Scientist: The binder covers a largely hydrophobic surface of a TIR domain-containing protein from Asteraceae, where strands and flanking helices meet polar loops.

The target sequence is: MASSSSYSLPEPTPSSRSYSFNVFLSFRGEDTRKTFVDHLYSALVDRKISTYKDDETLPRGESIRPSLLEAIEASQIAVIIFSENYADSSWCLEELAHIMKCKDERELIVMPVFYDVVPSEVRKQEGEFGRGFAKQEARNVNKVESWRKALVDASEIAGWEPKNIANG

The starting minibinder is: MSKIGKLVLKEYVKKAKKTGKSFEEIFDEARIKTRILNIGLQLGVKKSDDEPEMSSEEFEEFLKEFRKELKEEIEQ

Colleague: The binder's second helix lies across that surface, touching target residues such as L44, I77, M111 and W160. Every structure here, and every call on whether binding rises, falls or holds, is computed rather than measured. Each mutant is made from the incumbent, the best design so far, and compared with it.

Scientist: Binder L37, on that helix, rests against target M111 and W160. Verdict on L37S?

Colleague: Strongly detrimental, by prediction. No reliable bound arrangement emerges. Serine is probably too small and polar to cover the methionine and tryptophan as leucine does. The start remains the incumbent.

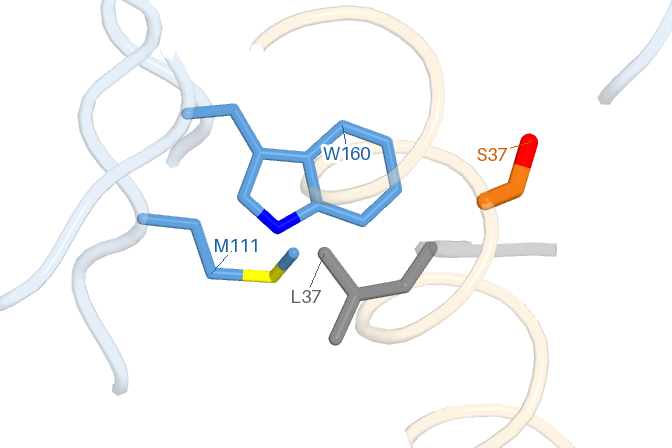
L37S laid onto the earlier pose, with the old side chain gray, the new one orange, and target M111 and W160 blue. The close-ups each come from a single predicted structure, whose polar contacts are dashed; the text follows the consensus of the predictions, so the two can differ.

Scientist: Binder E29 lies against target I109. Is E29Y bad news for binding?

Colleague: Yes, the prediction is worse, and the binder's placement is uncertain. A rigid aromatic ring may fit poorly where a flexible glutamate can bend toward water.

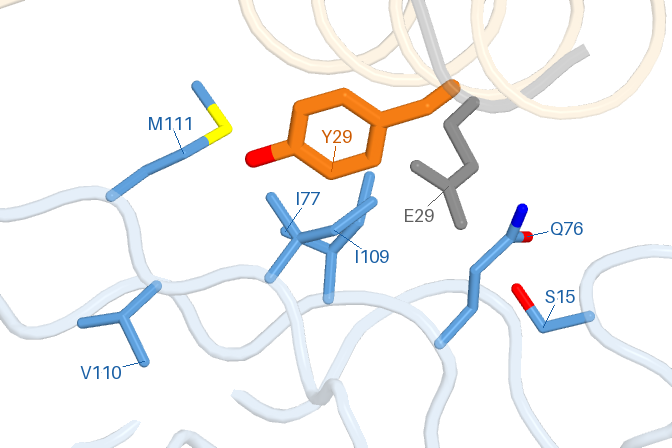
E29Y laid onto the earlier pose, near target Q76, I77 and I109.

Scientist: Its neighbour D28 only grazes target Q76. Does D28G sacrifice binding strength?

Colleague: Yes, predicted strength drops, with no dependable pose. So faint a contact hardly explains that, though glycine's flexibility may destabilize the helix.

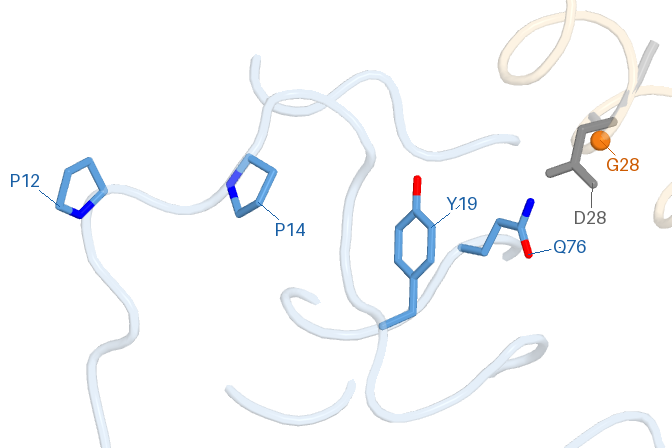
D28G beside target P14, Y19 and Q76.

Scientist: With D28R at that same spot by target Q76, does the binder become less sticky?

Colleague: Yes, it is predicted to be less sticky, again without a clear placement. Arginine suits helices, so flexibility cannot explain both results. Perhaps aspartate's short, acidic side chain suits this polar edge.

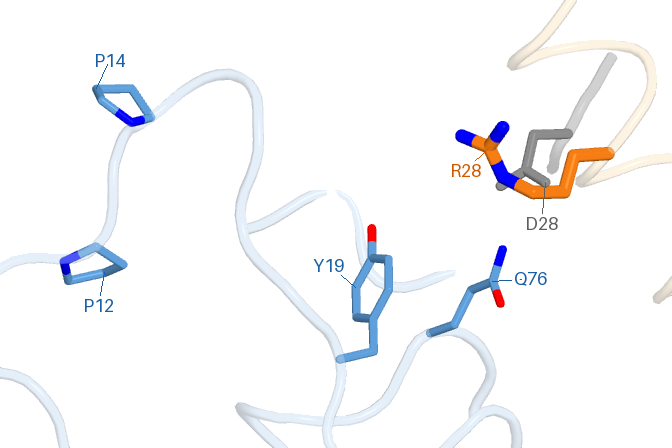
D28R beside target P14, Y19 and Q76.

Scientist: Binder E29 touches target I109, binder I36 meets target I77 and M111, and binder L43 meets target H39 and L40. Verdict on E29Y, I36W and L43Y together?

Colleague: Heavily detrimental in the prediction, with no trustworthy pose. The bulky rings may crowd the interface. E29Y is unfavorable alone, and the effects of the other two cannot be separated.

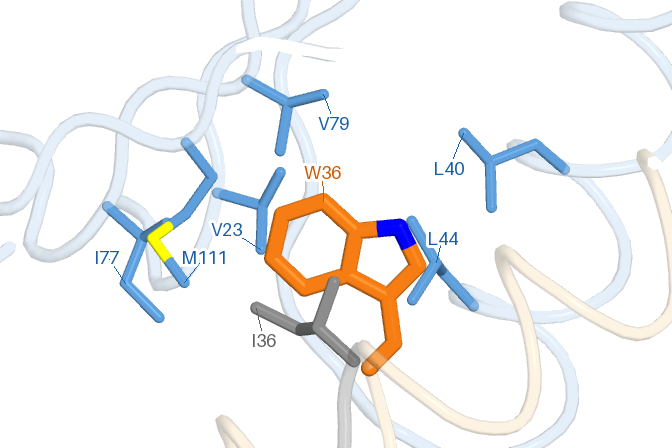
I36W among target V23, I77, V79 and M111.

Scientist: Binder V45, in the loop after the second helix, contacts target F36 and W160. Is V45L bad news?

Colleague: No, neither good nor bad for predicted binding. Leucine keeps those partners and reaches target V113, while binder R35 gains a hydrogen bond to the backbone of target R47. There seems to be room for a larger side chain but little reward, so valine stays.

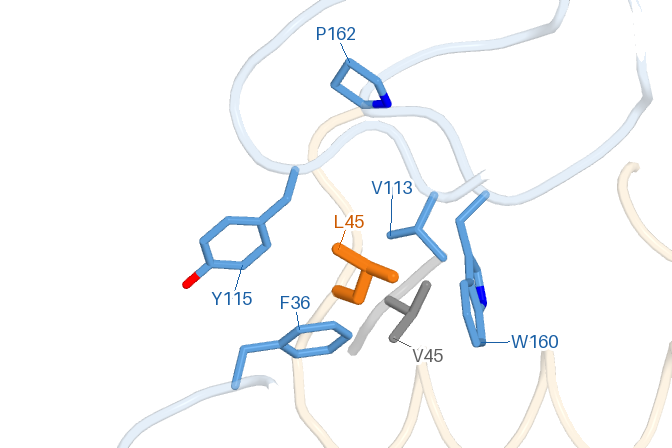
V45L near target F36, V113 and W160.

Scientist: Back on the helix, binder I32 sits against target I77. Does I32Q cost binding strength?

Colleague: Yes, computed strength falls, and the pose is unresolved. A polar amide is probably a poor partner for the target's isoleucine, whose side chain offers no hydrogen bonds.

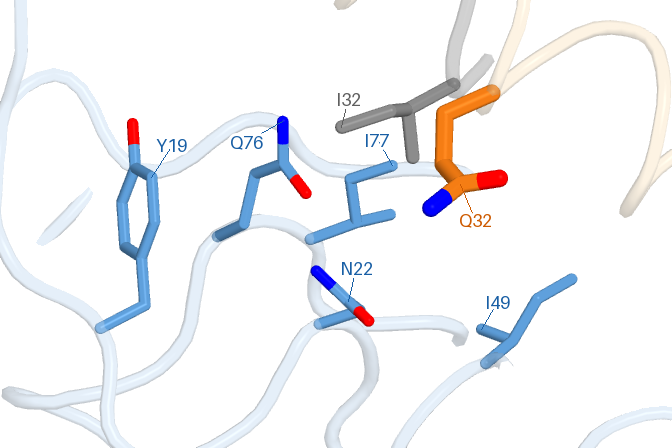
I32Q near target N22, I49 and I77.

Scientist: Binder L37 covers target M111 and W160, binder L43 touches target H39 and L40, and binder K47, in the loop, has no steady partner. With L37R, L43D and K47Q, is the binder less sticky?

Colleague: Yes, less sticky by prediction, and not reliably placed. Burying charges where leucines sat is a plausible cost, though no single mutation can be blamed.

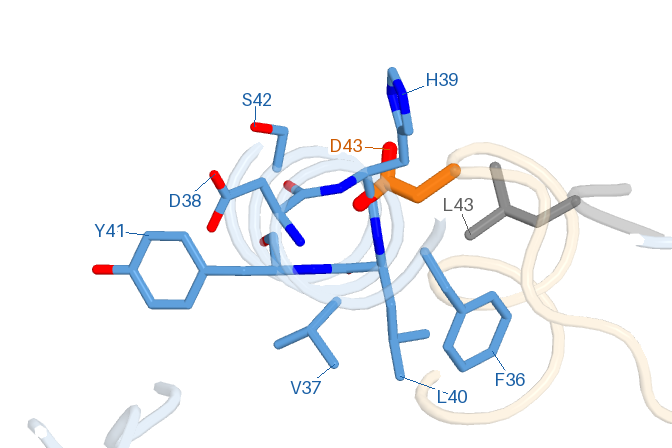
L43D laid onto the earlier pose, near target F36, H39 and L40.

Scientist: Take binder L37 and K47 again, plus D28, which brushes target Q76. Verdict on D28L, L37G and K47R?

Colleague: Severely detrimental, as computed, with no settled pose. Glycine removes the side chain covering target M111 and W160, a likely cost, but losing the aspartate may contribute too.

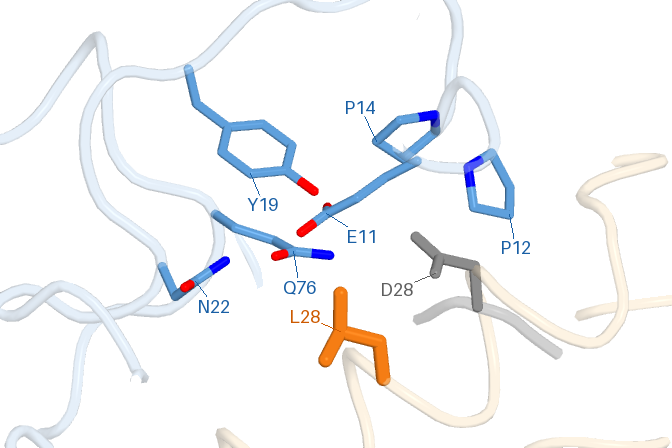
D28L laid onto the earlier pose, near target Y19, N22 and Q76.

Scientist: Is L37Q alone, facing target M111 and W160, bad news?

Colleague: Yes, very bad news for predicted binding, and no convincing pose appears. Glutamine is near leucine in size, so this position seems to need hydrophobic character as well as bulk. The start is still the incumbent.

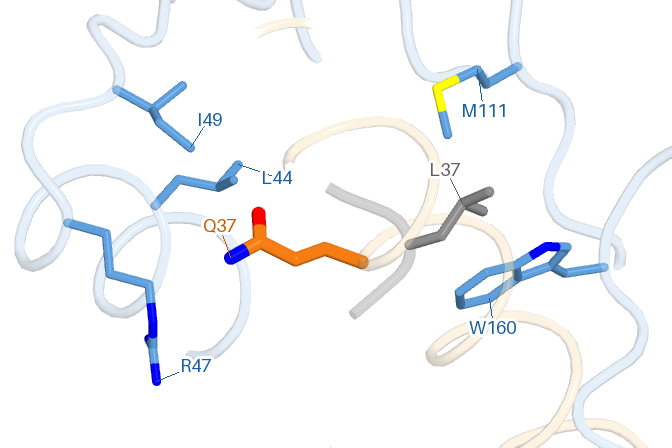
L37Q laid onto the earlier pose, near target M111 and W160.

Scientist: Binder K33, a helical turn away, leans on target M111. Does K33F sacrifice strength?

Colleague: No, predicted strength improves greatly, and this mutant becomes the incumbent. The ring contacts target I77, I109 and M111, a greasy patch that probably suits it better than charged lysine. The pose shifts, bringing in the first helix: binder Y12 meets target I109, and binder K15 lies against target E107 and hydrogen-bonds to its backbone. Binder K21 loses its salt bridge to target E107, and binder E29 leaves target I109.

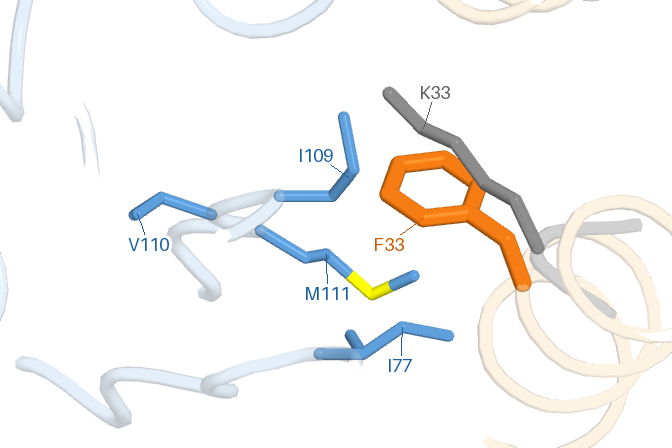
K33F with target I77, I109 and M111.

Scientist: Binder K15 now touches target E107 and I109, while binder G40, in the second helix, and K46, in the loop, lack steady partners. With K15R, G40L and K46L, is the binder less sticky?

Colleague: Yes, it is modelled as less sticky, so the incumbent stands. In a shifted pose, binder R15 instead touches target H39 and hydrogen-bonds to the backbone of target T35. Binder L40 meets target I49 and I77, and binder L46 finds no lasting partner. Binder E29 and I36 lose target Q76 and V23, respectively. The repositioning may cost more than it supplies.

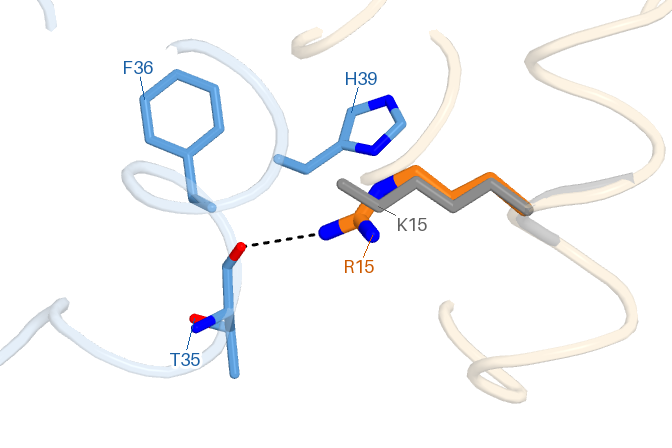
K15R near target T35, F36 and H39, with the old binder laid onto the new pose.

Scientist: Binder Y12 touches target I109, binder K15 holds target E107, and binder G40 is unengaged. Verdict on Y12F, K15R and G40L?

Colleague: Beneficial, the prediction says, and all three enter the incumbent. Binder F12 and R15 keep their predecessors' contacts, and binder L40 reaches target F36 and L40. As the pose adjusts, binder D28 hydrogen-bonds to target Q76 and binder E29 regains target I109. Leucine may fill a gap, and phenylalanine may suit its nonpolar partner. But K15R and G40L also appear in the previous mutant, so the credit belongs to the combination.

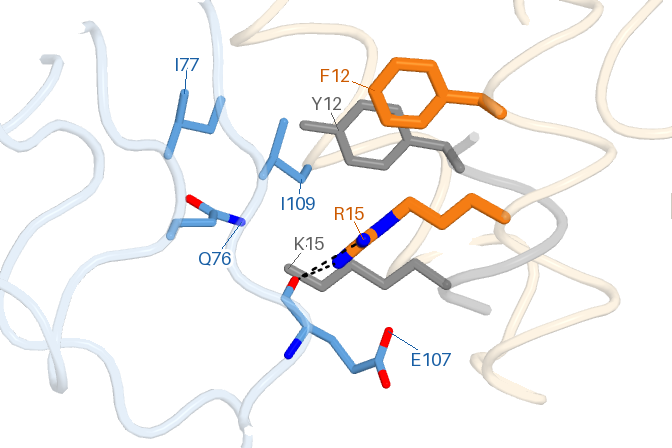
K15R and Y12F near target E107 and I109.

Scientist: Binder T19, on the first helix, rests on target E107. Is T19S bad news?

Colleague: No, neither good nor bad, as computed. Serine hydrogen-bonds to target E107, and binder K21 recovers its salt bridge there. Such polar contacts compete with water, which may explain the lack of gain. Threonine stays.

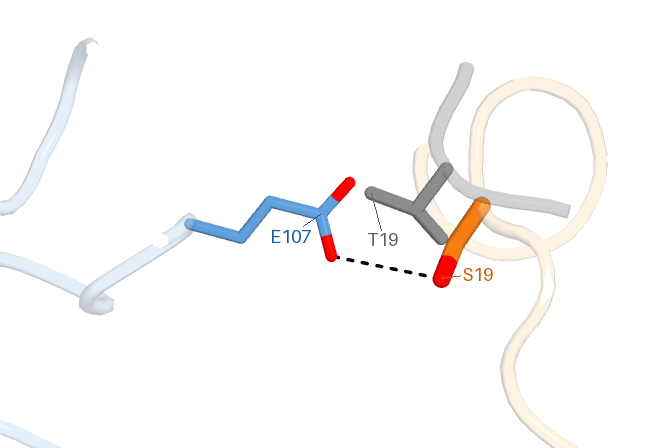
T19S beside target E107.

Scientist: Binder I39, on the second helix, nestles against target A43, L44 and R47. Does I39R sacrifice strength?

Colleague: Yes, a great deal of predicted strength, so isoleucine stays. The binder adopts a different pose, with its arginine on target M111. The original site probably disfavors a positive charge among nonpolar residues and beside target R47.

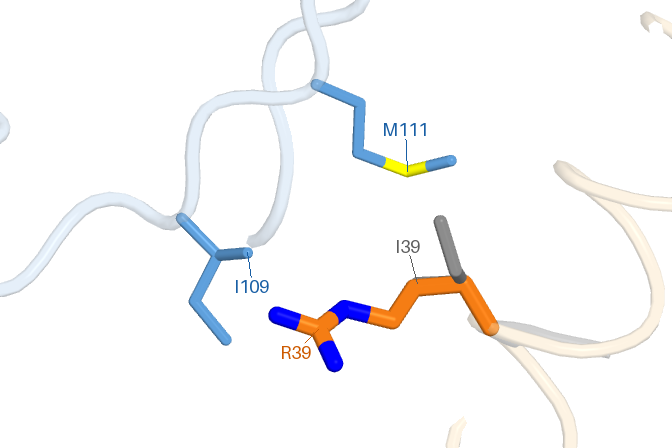
I39R near target I109 and M111, with the old binder laid onto the new pose.

Scientist: Binder K47 now just brushes target A166. Does K47V make the binder less sticky?

Colleague: No, about equally sticky by prediction, and the incumbent is unchanged. Valine only skims target E161 and P162, so neither side chain seems to contribute much.

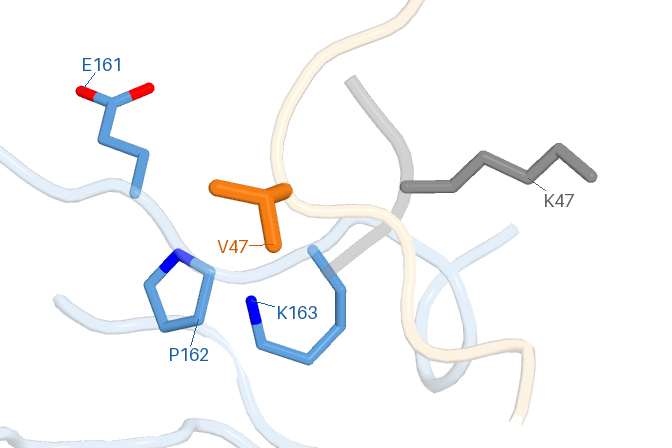
K47V near target E161, P162 and K163.

Scientist: In this incumbent, binder E29 lies against target Q76 and I109. Verdict on E29Y here?

Colleague: Strongly detrimental to predicted binding, so glutamate stays. The binder sits differently, with the tyrosine on target F36 and H39. Together with the earlier result, that suggests the ring fits poorly in glutamate's place.

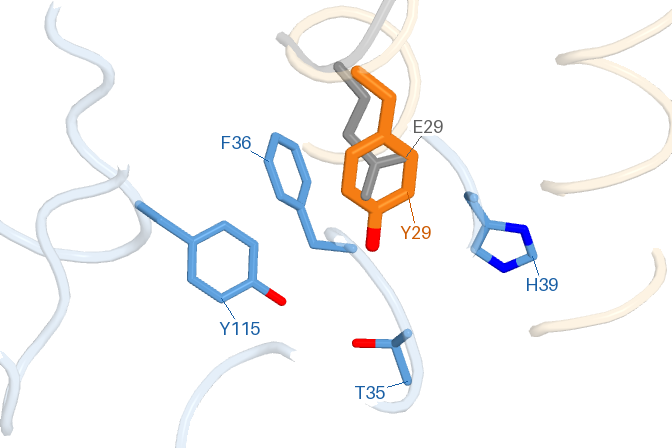
E29Y near target F36 and H39, with the old binder laid onto the new pose.

Scientist: Binder K46 makes only glancing contact with target P162. Is K46L bad news?

Colleague: No, it is good news for predicted binding, and it joins the incumbent. Leucine settles against target P162, plausibly because proline's ring offers a nonpolar surface. The same mutation was part of an unfavorable trio, so a group's result need not hold for each member.

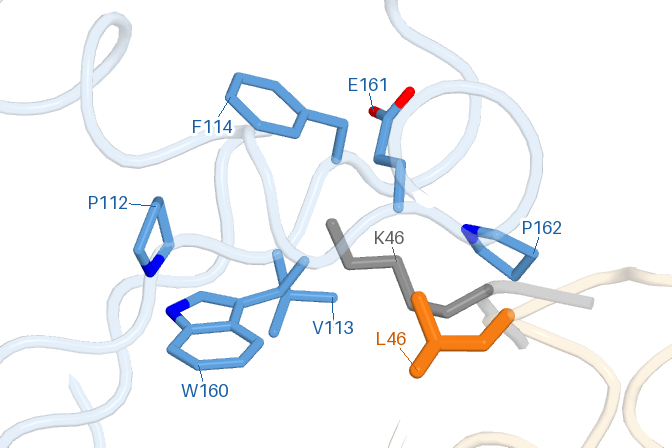
K46L near target W160, E161 and P162.

Scientist: Which design is best overall?

Colleague: The one carrying Y12F, K15R, K33F, G40L and K46L. It is predicted to bind far better than the start, with a confidently modelled interface.

Its sequence is: MSKIGKLVLKEFVKRAKKTGKSFEEIFDEARIFTRILNILLQLGVLKSDDEPEMSSEEFEEFLKEFRKELKEEIEQ

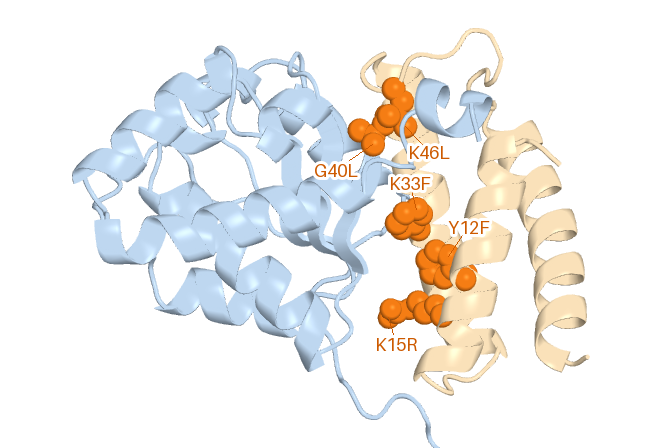
The final complex, with the target pale blue, the binder pale orange, and side chains that differ from the start as orange spheres.

Scientist: What does this target want from a binder?

Colleague: The predictions favor a continuous hydrophobic face on the second helix. Binder F33 supplies an aromatic ring over target I77, I109 and M111. Around it, aliphatic side chains fit: binder I32 against target I77, binder I36 over the strands, and binder L37 against target M111 and W160. Binder I39, L40 and L43 extend that face along the target helix bearing F36 and L44.

In the binder's loop, they favor valine or leucine at 45 and leucine at 46, against target P162, while position 47 accepts lysine or valine. On the first helix, binder F12 on target I109 and binder R15 at the backbone of target E107 are favored in combination with G40L.

They also favor keeping the binder's acidic D28 and E29. The things to avoid are polar or charged replacements at 32, 37 and 39, glycine or arginine at 28, and tyrosine at 29. Bulky rings at 36 and 43, or a charge at 43, are suspect too, though that evidence comes only from combined mutations.